The target is the REDY-like protein HapK from Burkholderiales.

Target sequence: MKKYLTIAMTNAAEGREADYNDWYENQHVFDVLAIPGVKSAQRFRMSDQSRQQLGYRYMALYEIETADITDIHKAIAQRAGTAAMPRSDAVGTDRMFLDYEVISPRITAEEAEAKRPKS

Starting minibinder: GEEEEEELEERLEKLLKELKELLEILEEKGEDMDEMWEEIEEIKKSGNPEELIRKVQDMLNDIMFYMLFGAPEEEQKR

Predicted structure:
């Protein structure tokens, strides 16, 4: 098994922010979590204190464990647009989708302090 | 070197294999993927392995969002 972080950056279609967020929070996130191997999901919105230099207002992060990430991609292809994973026309056209493989253990702030080089 | 080019070609083959598998799934669901198949054939004629990989990755990204959100109809609609 390998571990991945999948990042989806999107915008709402113009004038559709409420519909987009409702569909994402109350439908889409759970449909993605139903795919075997998807272990968690969390949604983010760009902070009001950001400079607004990125073209994506929303981001979703998914933690995935799978022997082959392409199995996740195929599951999406099979499910999307069906009752298992309905689409929404409230999603804008600007988007970015990335898969990153985990290459290290997760390190907490407590663990980092214990391993810090001593002065 | 010849080893680096061989590694790039293996990577390209894996990406193309995935792309073709996704296109087949979408066609079984009734989607028209002819333009994407034509682009794959055009990519095979290009010579730069790194550029080919980038083009296939762009196609995979577009397909992923097409699968999730449908065709990007930006407005070409009329």
């Amino acid at each position: 098994m390998k571990k991945y972080l999948t990042i989806a950056m999107t915008n709402a279609a113009e004038g559709r922010e409420a519909d987009y967020n409702d569909w994402y929070e109350n439908q889409h996130v759970f449909d993605v979590l139903a795919i075997p191997g998807v272990k968690s999901a969390q949604r983010f919105r760009m902070s009001d204190q950001s400079r607004q230099q990125l073209g994506y207002r929303y981001m979703a992060l998914y933690e995935i464990e799978t022997a082959d990430i392409t199995d996740i991609h195929k599951a999406i292809a099979q499910r999307a647009g069906t009752a298992a994973m309905p689409r929404s026309d409230a999603v804008g056209t600007d988007r970015m989708f990335l898969d990153y493989e985990v290459i290290s253990p997760r390190i907490t702030a407590e663990e980092a302090e214990a391993k810090r080089p001593k002065s | 070197g010849e080893e680096e080019e061989e590694e790039l070609e293996e990577r390209l083959e894996k990406l193309l294999k995935e792309l073709k598998e996704l296109l087949e799934i979408l066609e079984e669901k009734g989607e028209d993927m002819d333009e994407m198949w034509e682009e794959i054939e055009e990519i095979k004629k290009s010579g730069n392995p790194e550029e080919l990989i980038r083009k296939v990755q762009d196609m995979l990204n577009d397909i992923m969002f097409y699968m999730l959100f449908g065709a990007p109809e930006e407005e070409q609609k009329r």

Every structure and every effect on binding described here is a computed prediction, and none has been measured.

For the I25V+M64F variant, we'd expect weaker binding than for the starting design, our baseline. In the binder's first helix, I25 rests against target K74, A77 and Q78, and the shorter valine no longer reaches K74. In the third helix, F64 keeps methionine's partners, target H73, I76 and F97. Binder L22 also loses target H73, so thinner packing may explain the drop.

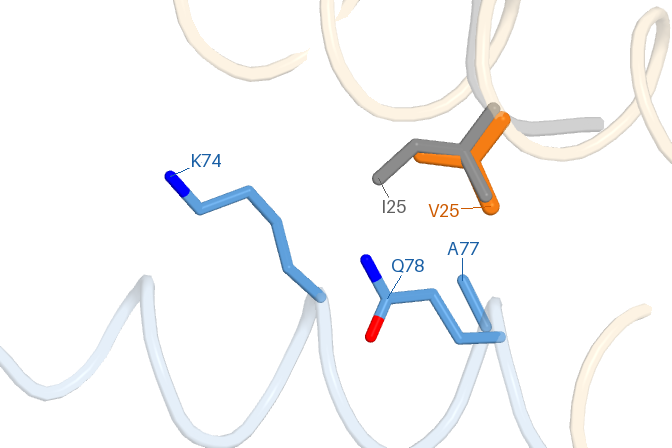
I25V beside target K74, A77 and Q78, with the old side chain gray, the new one orange and target residues blue. These views use one predicted model apiece and draw its polar contacts as dashes; only those that persist from model to model count as bonds in the text.

In terms of predicted binding, K29S+F65W is a large step backward, and the complex cannot be modelled reliably. Binder K29 normally hydrogen-bonds to the backbone of target A77 and A80, while binder F65 lies against target R95, M96 and F97. Serine may be too short, or tryptophan too bulky.

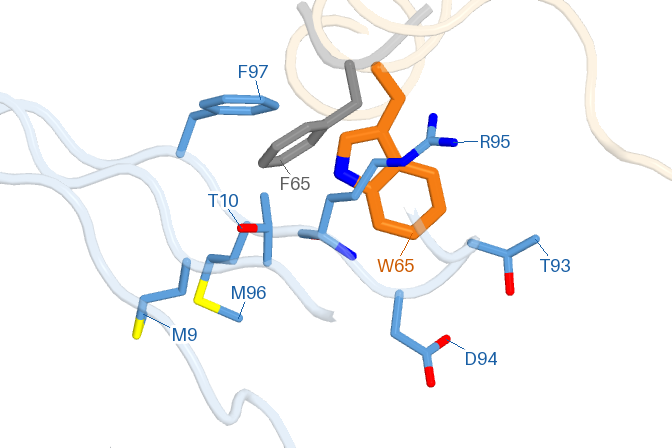
F65W with target M9, T10 and T93 through F97.

Variant E18F+K29A brings a large predicted loss of affinity, again without a trustworthy binding arrangement. Binder E18 sits against target T70 and hydrogen-bonds to target H73. Neither new side chain can form hydrogen bonds, so the first helix plausibly loses its polar anchoring.

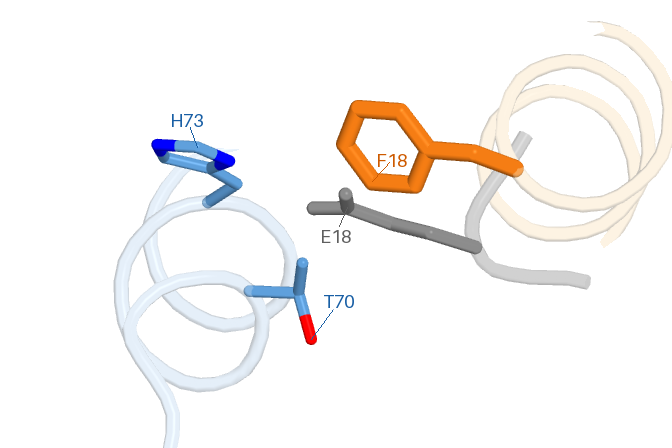
E18F with target T70 and H73.

L22N+G70Y in the binder is expected to lower affinity sharply, and the binder's placement becomes uncertain. Asparagine puts a polar group where L22 covers target H73 and K74. Tyrosine replaces a flexible loop glycine that only grazes target R87. Either could be responsible.

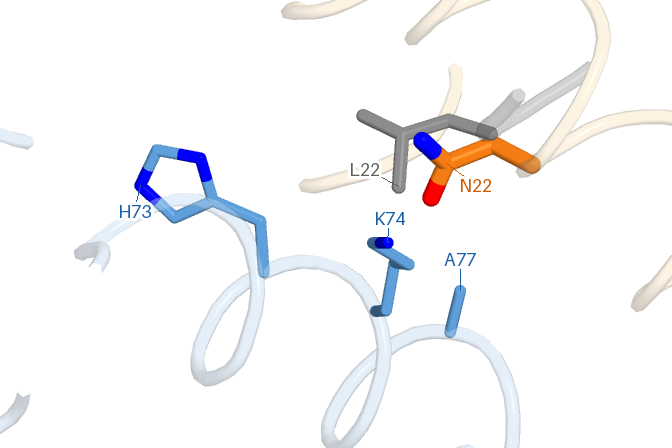
L22N with target H73, K74 and A77.

The N61F+G70Y variant is predicted to bind more weakly than the baseline. Binder N61 only brushes target F97, and phenylalanine settles against target R95 instead. Y70 makes only glancing contact with target R87 and R95. Meanwhile, binder E21 loses packing against target K74, and binder F65 against target M96, so the added rings seem to disturb more than they contribute.

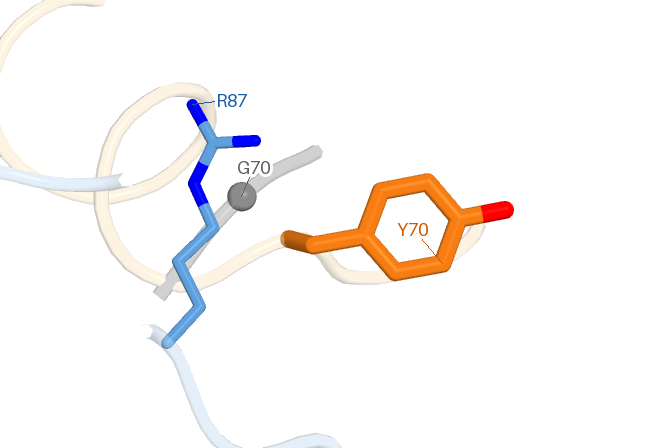
G70Y beside target R87.

For E21Q+E74Q, predicted affinity is essentially unaltered, and the baseline stays. Glutamine gives up binder E21's salt bridge to target K74, the binder's loop position 74 loses its faint contact with target T93, and binder F65 slips off target M96. The salt bridge appears dispensable, as exposed ones often are because water competes for both charges.

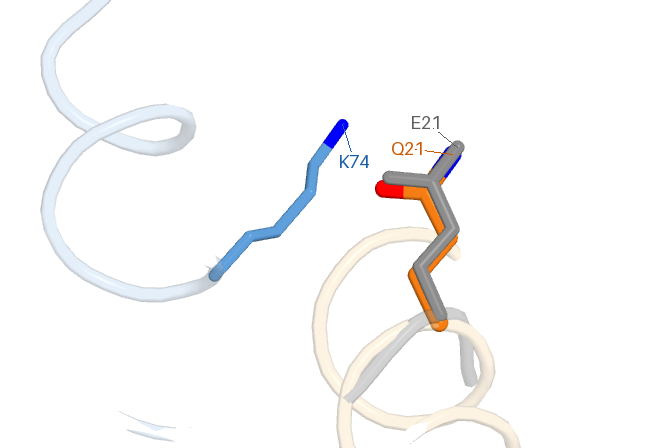
E21Q beside target K74.

For the Y66F+M67A variant, we'd expect stronger binding, and it becomes the baseline. Both third-helix positions hydrogen-bond to target R87 through their backbone, and these bonds survive the change of side chains. Alanine keeps methionine's contact with target A77 but gives up I76, and binder F69 leaves target W23. The contacts do not explain the gain, though they suggest that neither original side chain is essential.

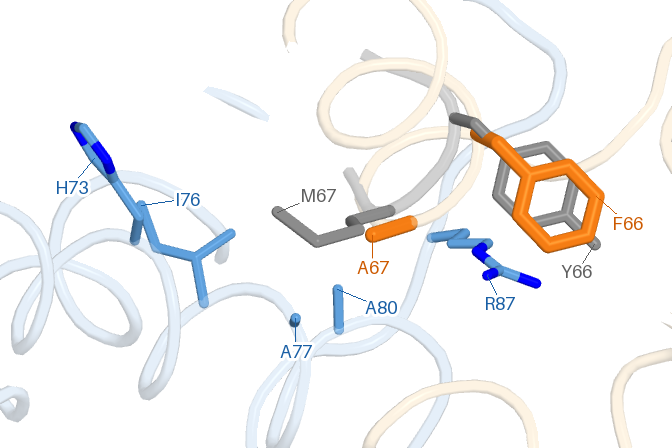
M67A and Y66F with target H73, I76, A77, A80 and R87.

In terms of predicted binding, M64Y+G70Y falls far behind the new baseline. Binder Y64 hydrogen-bonds to target H73 and touches F97, but loses methionine's contact with I76, while Y70 merely skims target R87. Binder F65 trades target F97 for T93, and binder F69 picks up target T10 and W23. Those extra contacts may reflect a shifted fit rather than a better one.

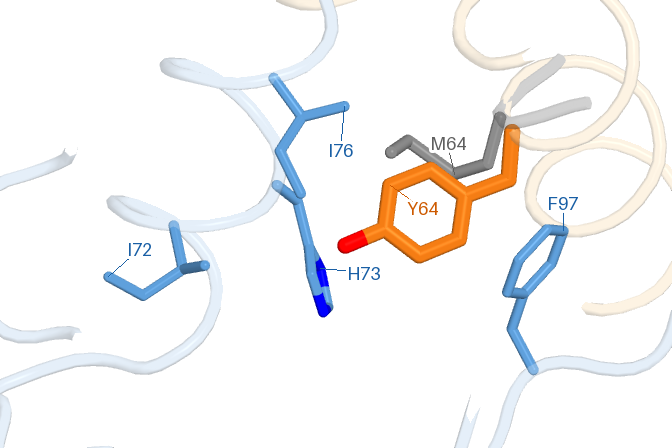
M64Y with target I72, H73, I76 and F97.

Variant K29L+E75F gives a predicted loss of affinity. Leucine still touches target Q78 but cannot make lysine's hydrogen bonds to the backbone of target A77 and A80. In the binder's loop, E75 forms a salt bridge with target R95, whereas phenylalanine finds no lasting partner. The lost polar interactions are a likely cause.

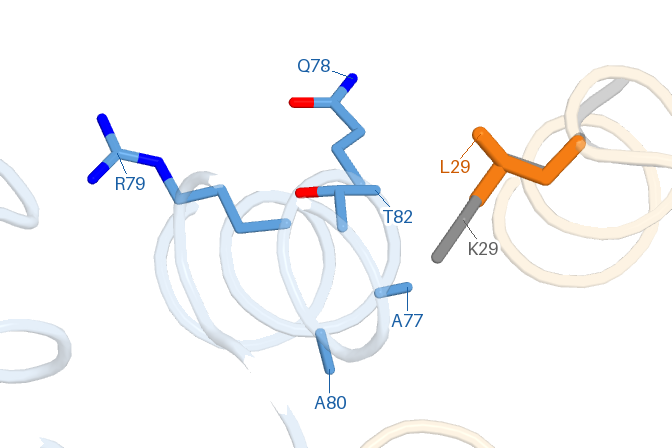
K29L with target A77, Q78, R79, A80 and T82.

M64S+F65Y in the binder is expected to lower affinity. Serine touches target F97 but abandons H73 and I76. Tyrosine hydrogen-bonds to the backbone of target G92 and lies against T93 and R95, leaving M96 and F97. The new bond apparently does not repay the lost nonpolar packing.

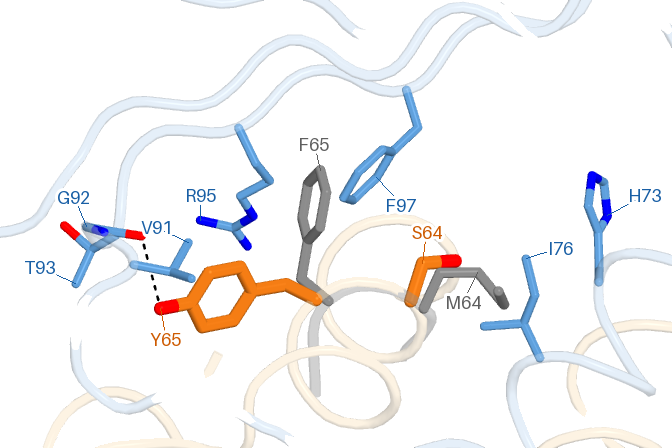
F65Y and M64S with target H73, I76, V91, G92, T93, R95 and F97.

The G70W+E74Q variant is predicted to bind far more weakly than the baseline. Tryptophan presses against target R87, while binder position 74 has no stable contact before or after. Since E74Q was tolerated alongside E21Q, suspicion falls on G70W. Glycine can adopt backbone angles that strain other residues, and this loop may need them.

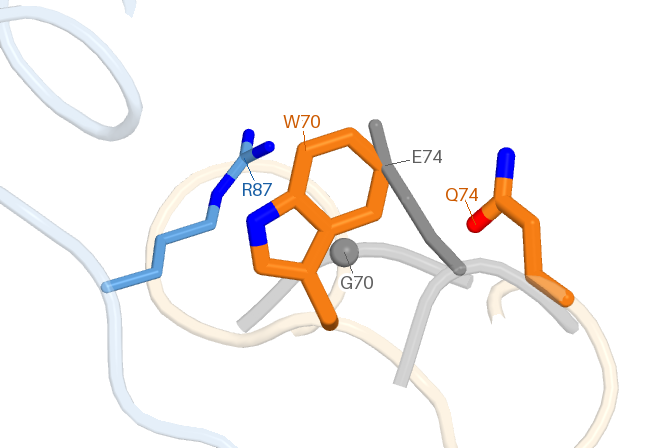
G70W and E74Q with target R87.

For G70D+E75N, predicted affinity is severely compromised. Binder D70 forms a salt bridge with target R95, while N75 loses that same interaction and only grazes target R87. Binder F69 gains target T10 and W23. Moving the salt bridge does not preserve the outcome, perhaps because it also costs the glycine.

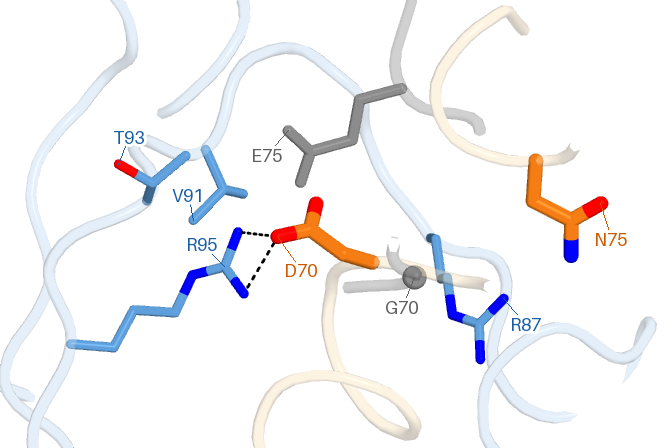
G70D and E75N with target R87, V91, T93 and R95.

For the A67K+F69L variant, we'd expect much weaker binding. Lysine keeps the backbone bond to target R87 but loses contact with target A77, and leucine moves from phenylalanine's place against target V91 and R95 to H28. Binder F66 loses its own bond to R87, and binder F65 shifts from target F97 toward D94 and R95. The end of the third helix seems to be unseated.

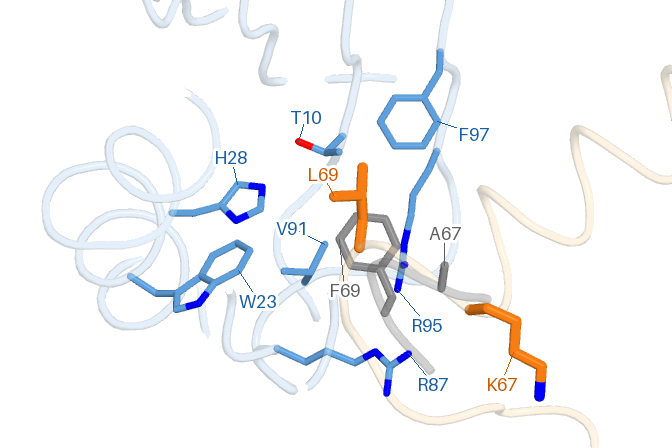
F69L and A67K with target T10, W23, H28, R87, V91, R95 and F97.

In terms of predicted binding, L22W+I25Y is a major setback, with no dependable model of the complex. Binder L22 and I25 together cover a stretch of target helix comprising H73, K74, A77 and Q78. Large aromatic rings may not fit between these closely apposed helices.

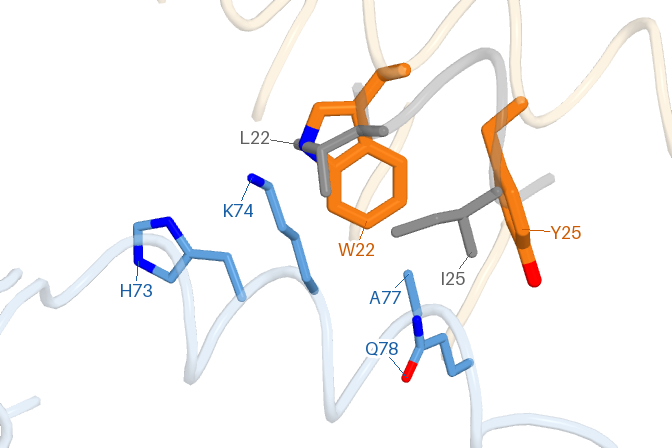
I25Y and L22W with target H73, K74, A77 and Q78.

Variant L26E+F69V lowers predicted affinity. Binder position 26 only brushes target A77, whether leucine or glutamate. Valine at 69 keeps target R95 but loses V91. As with F69L, a smaller side chain may fill the site less well, although the new charge in the first helix could also be costly.

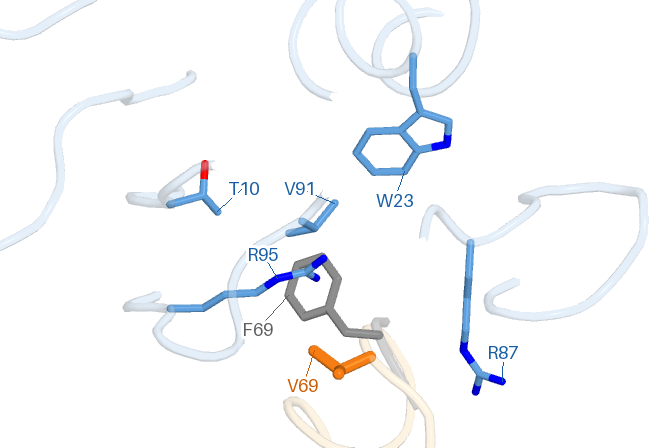
F69V with target T10, W23, R87, V91 and R95.

K29I+E75Q in the binder is expected to reduce affinity greatly. Isoleucine hardly reaches target A77, losing the backbone hydrogen bonds and the contact with target Q78. Glutamine retains glutamate's shape but loses the salt bridge to target R95, which suggests that charge may matter here.

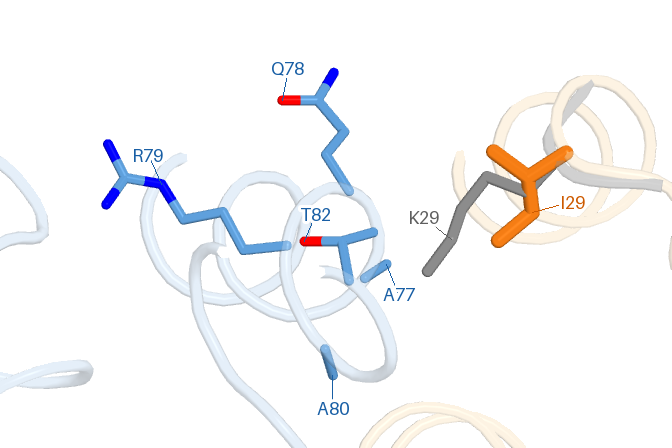
K29I with target A77, Q78, R79, A80 and T82.

The K29L+F65Y variant is predicted to bind far more weakly than the baseline. Leucine again keeps only target Q78, and tyrosine again leaves target M96 and F97 for T93, while retaining R95. Binder E75 is unchanged this time, which strengthens the case for lysine's hydrogen bonds without isolating them.

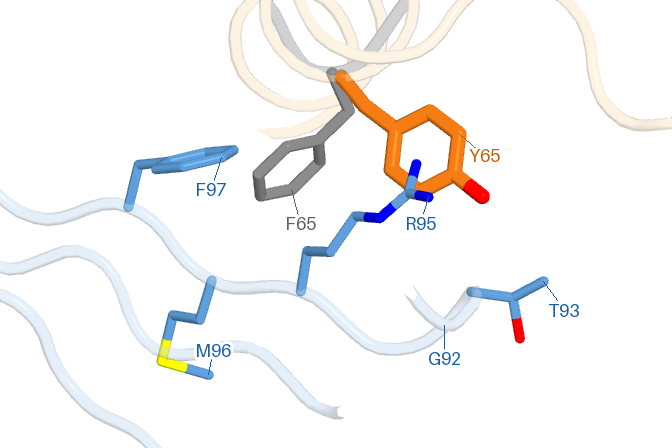
F65Y with target G92, T93, R95, M96 and F97.

For F65R+L68Y, predicted affinity is improved, and this variant becomes the baseline. Binder L68 touches only target I76, but tyrosine also reaches A8, H28 and F97, hydrogen-bonds to H28 and makes a backbone bond to R87. Arginine at 65 only skims target R95, M96 and F97. Binder F69 exchanges target V91 for T10 and a backbone bond to R95, while binder F66 loses its bond to R87. Tyrosine's combination of a broad ring and a polar tip is the likelier source of the gain, though the substitutions arrive together.

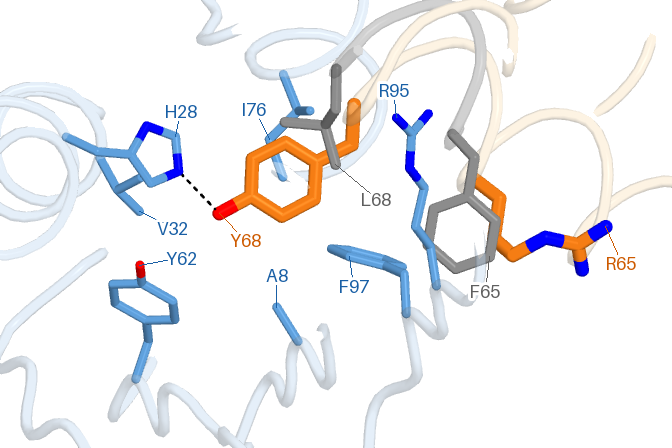
L68Y and F65R with target A8, H28, V32, Y62, I76, R95 and F97.

For the R65L+Y68L variant, we'd expect weaker binding than the baseline's. Leucine at 65 restores close contact with target R95, M96 and F97, but leucine at 68 keeps only I76 and F97, losing A8, H28 and the bond to R87. Binder F66 regains its bond to R87, while binder E18 and F69 lose theirs to target H73 and R95. Fuller packing at 65 does not appear to compensate for removing the tyrosine.

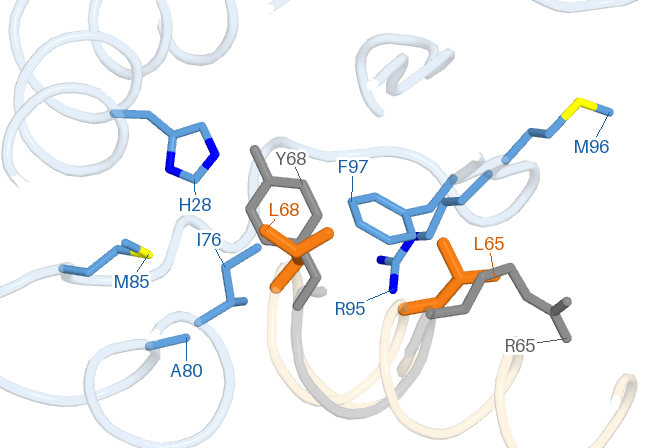
Y68L and R65L with target H28, I76, A80, M85, R95, M96 and F97.

The best design overall carries F65R+Y66F+M67A+L68Y. It is predicted to bind far better than the starting design, and its interface is modelled with confidence.

Final minibinder: GEEEEEELEERLEKLLKELKELLEILEEKGEDMDEMWEEIEEIKKSGNPEELIRKVQDMLNDIMRFAYFGAPEEEQKR

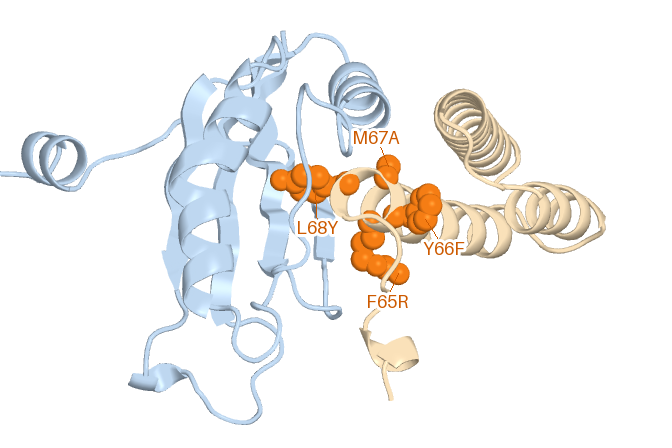
The final complex, with the target pale blue, the binder pale orange and side chains that differ from the start as orange spheres.

The predictions favor a binder whose first helix lies along the target helix running from T70 to Q78, with medium-sized aliphatic residues at 22 and 25 and hydrogen-bonding side chains, E18 and K29, on either side. Every variant replacing K29 fares worse, even though the lysine lies near the like charge of target R87 in the final design. The salt bridge from binder E21 seems optional.

In the binder's third helix, they favor methionine at 64 against target H73, I76 and F97, a small residue at 67, tyrosine at 68 reaching target H28, and phenylalanine at 69 against target T10, R95 and M96. Position 65 can do without close packing, at least alongside Y68. Binder backbone bonds to target R87 and R95 help hold this region, and the following loop does best with G70 and E75 retained.

The changes to avoid are aromatic bulk at 22, 25 or 64, smaller side chains at 25, 64 or 69, tyrosine or tryptophan at 65, and replacing K29, G70 or E75. Because all substitutions were tried in pairs, these preferences for individual positions remain inferences.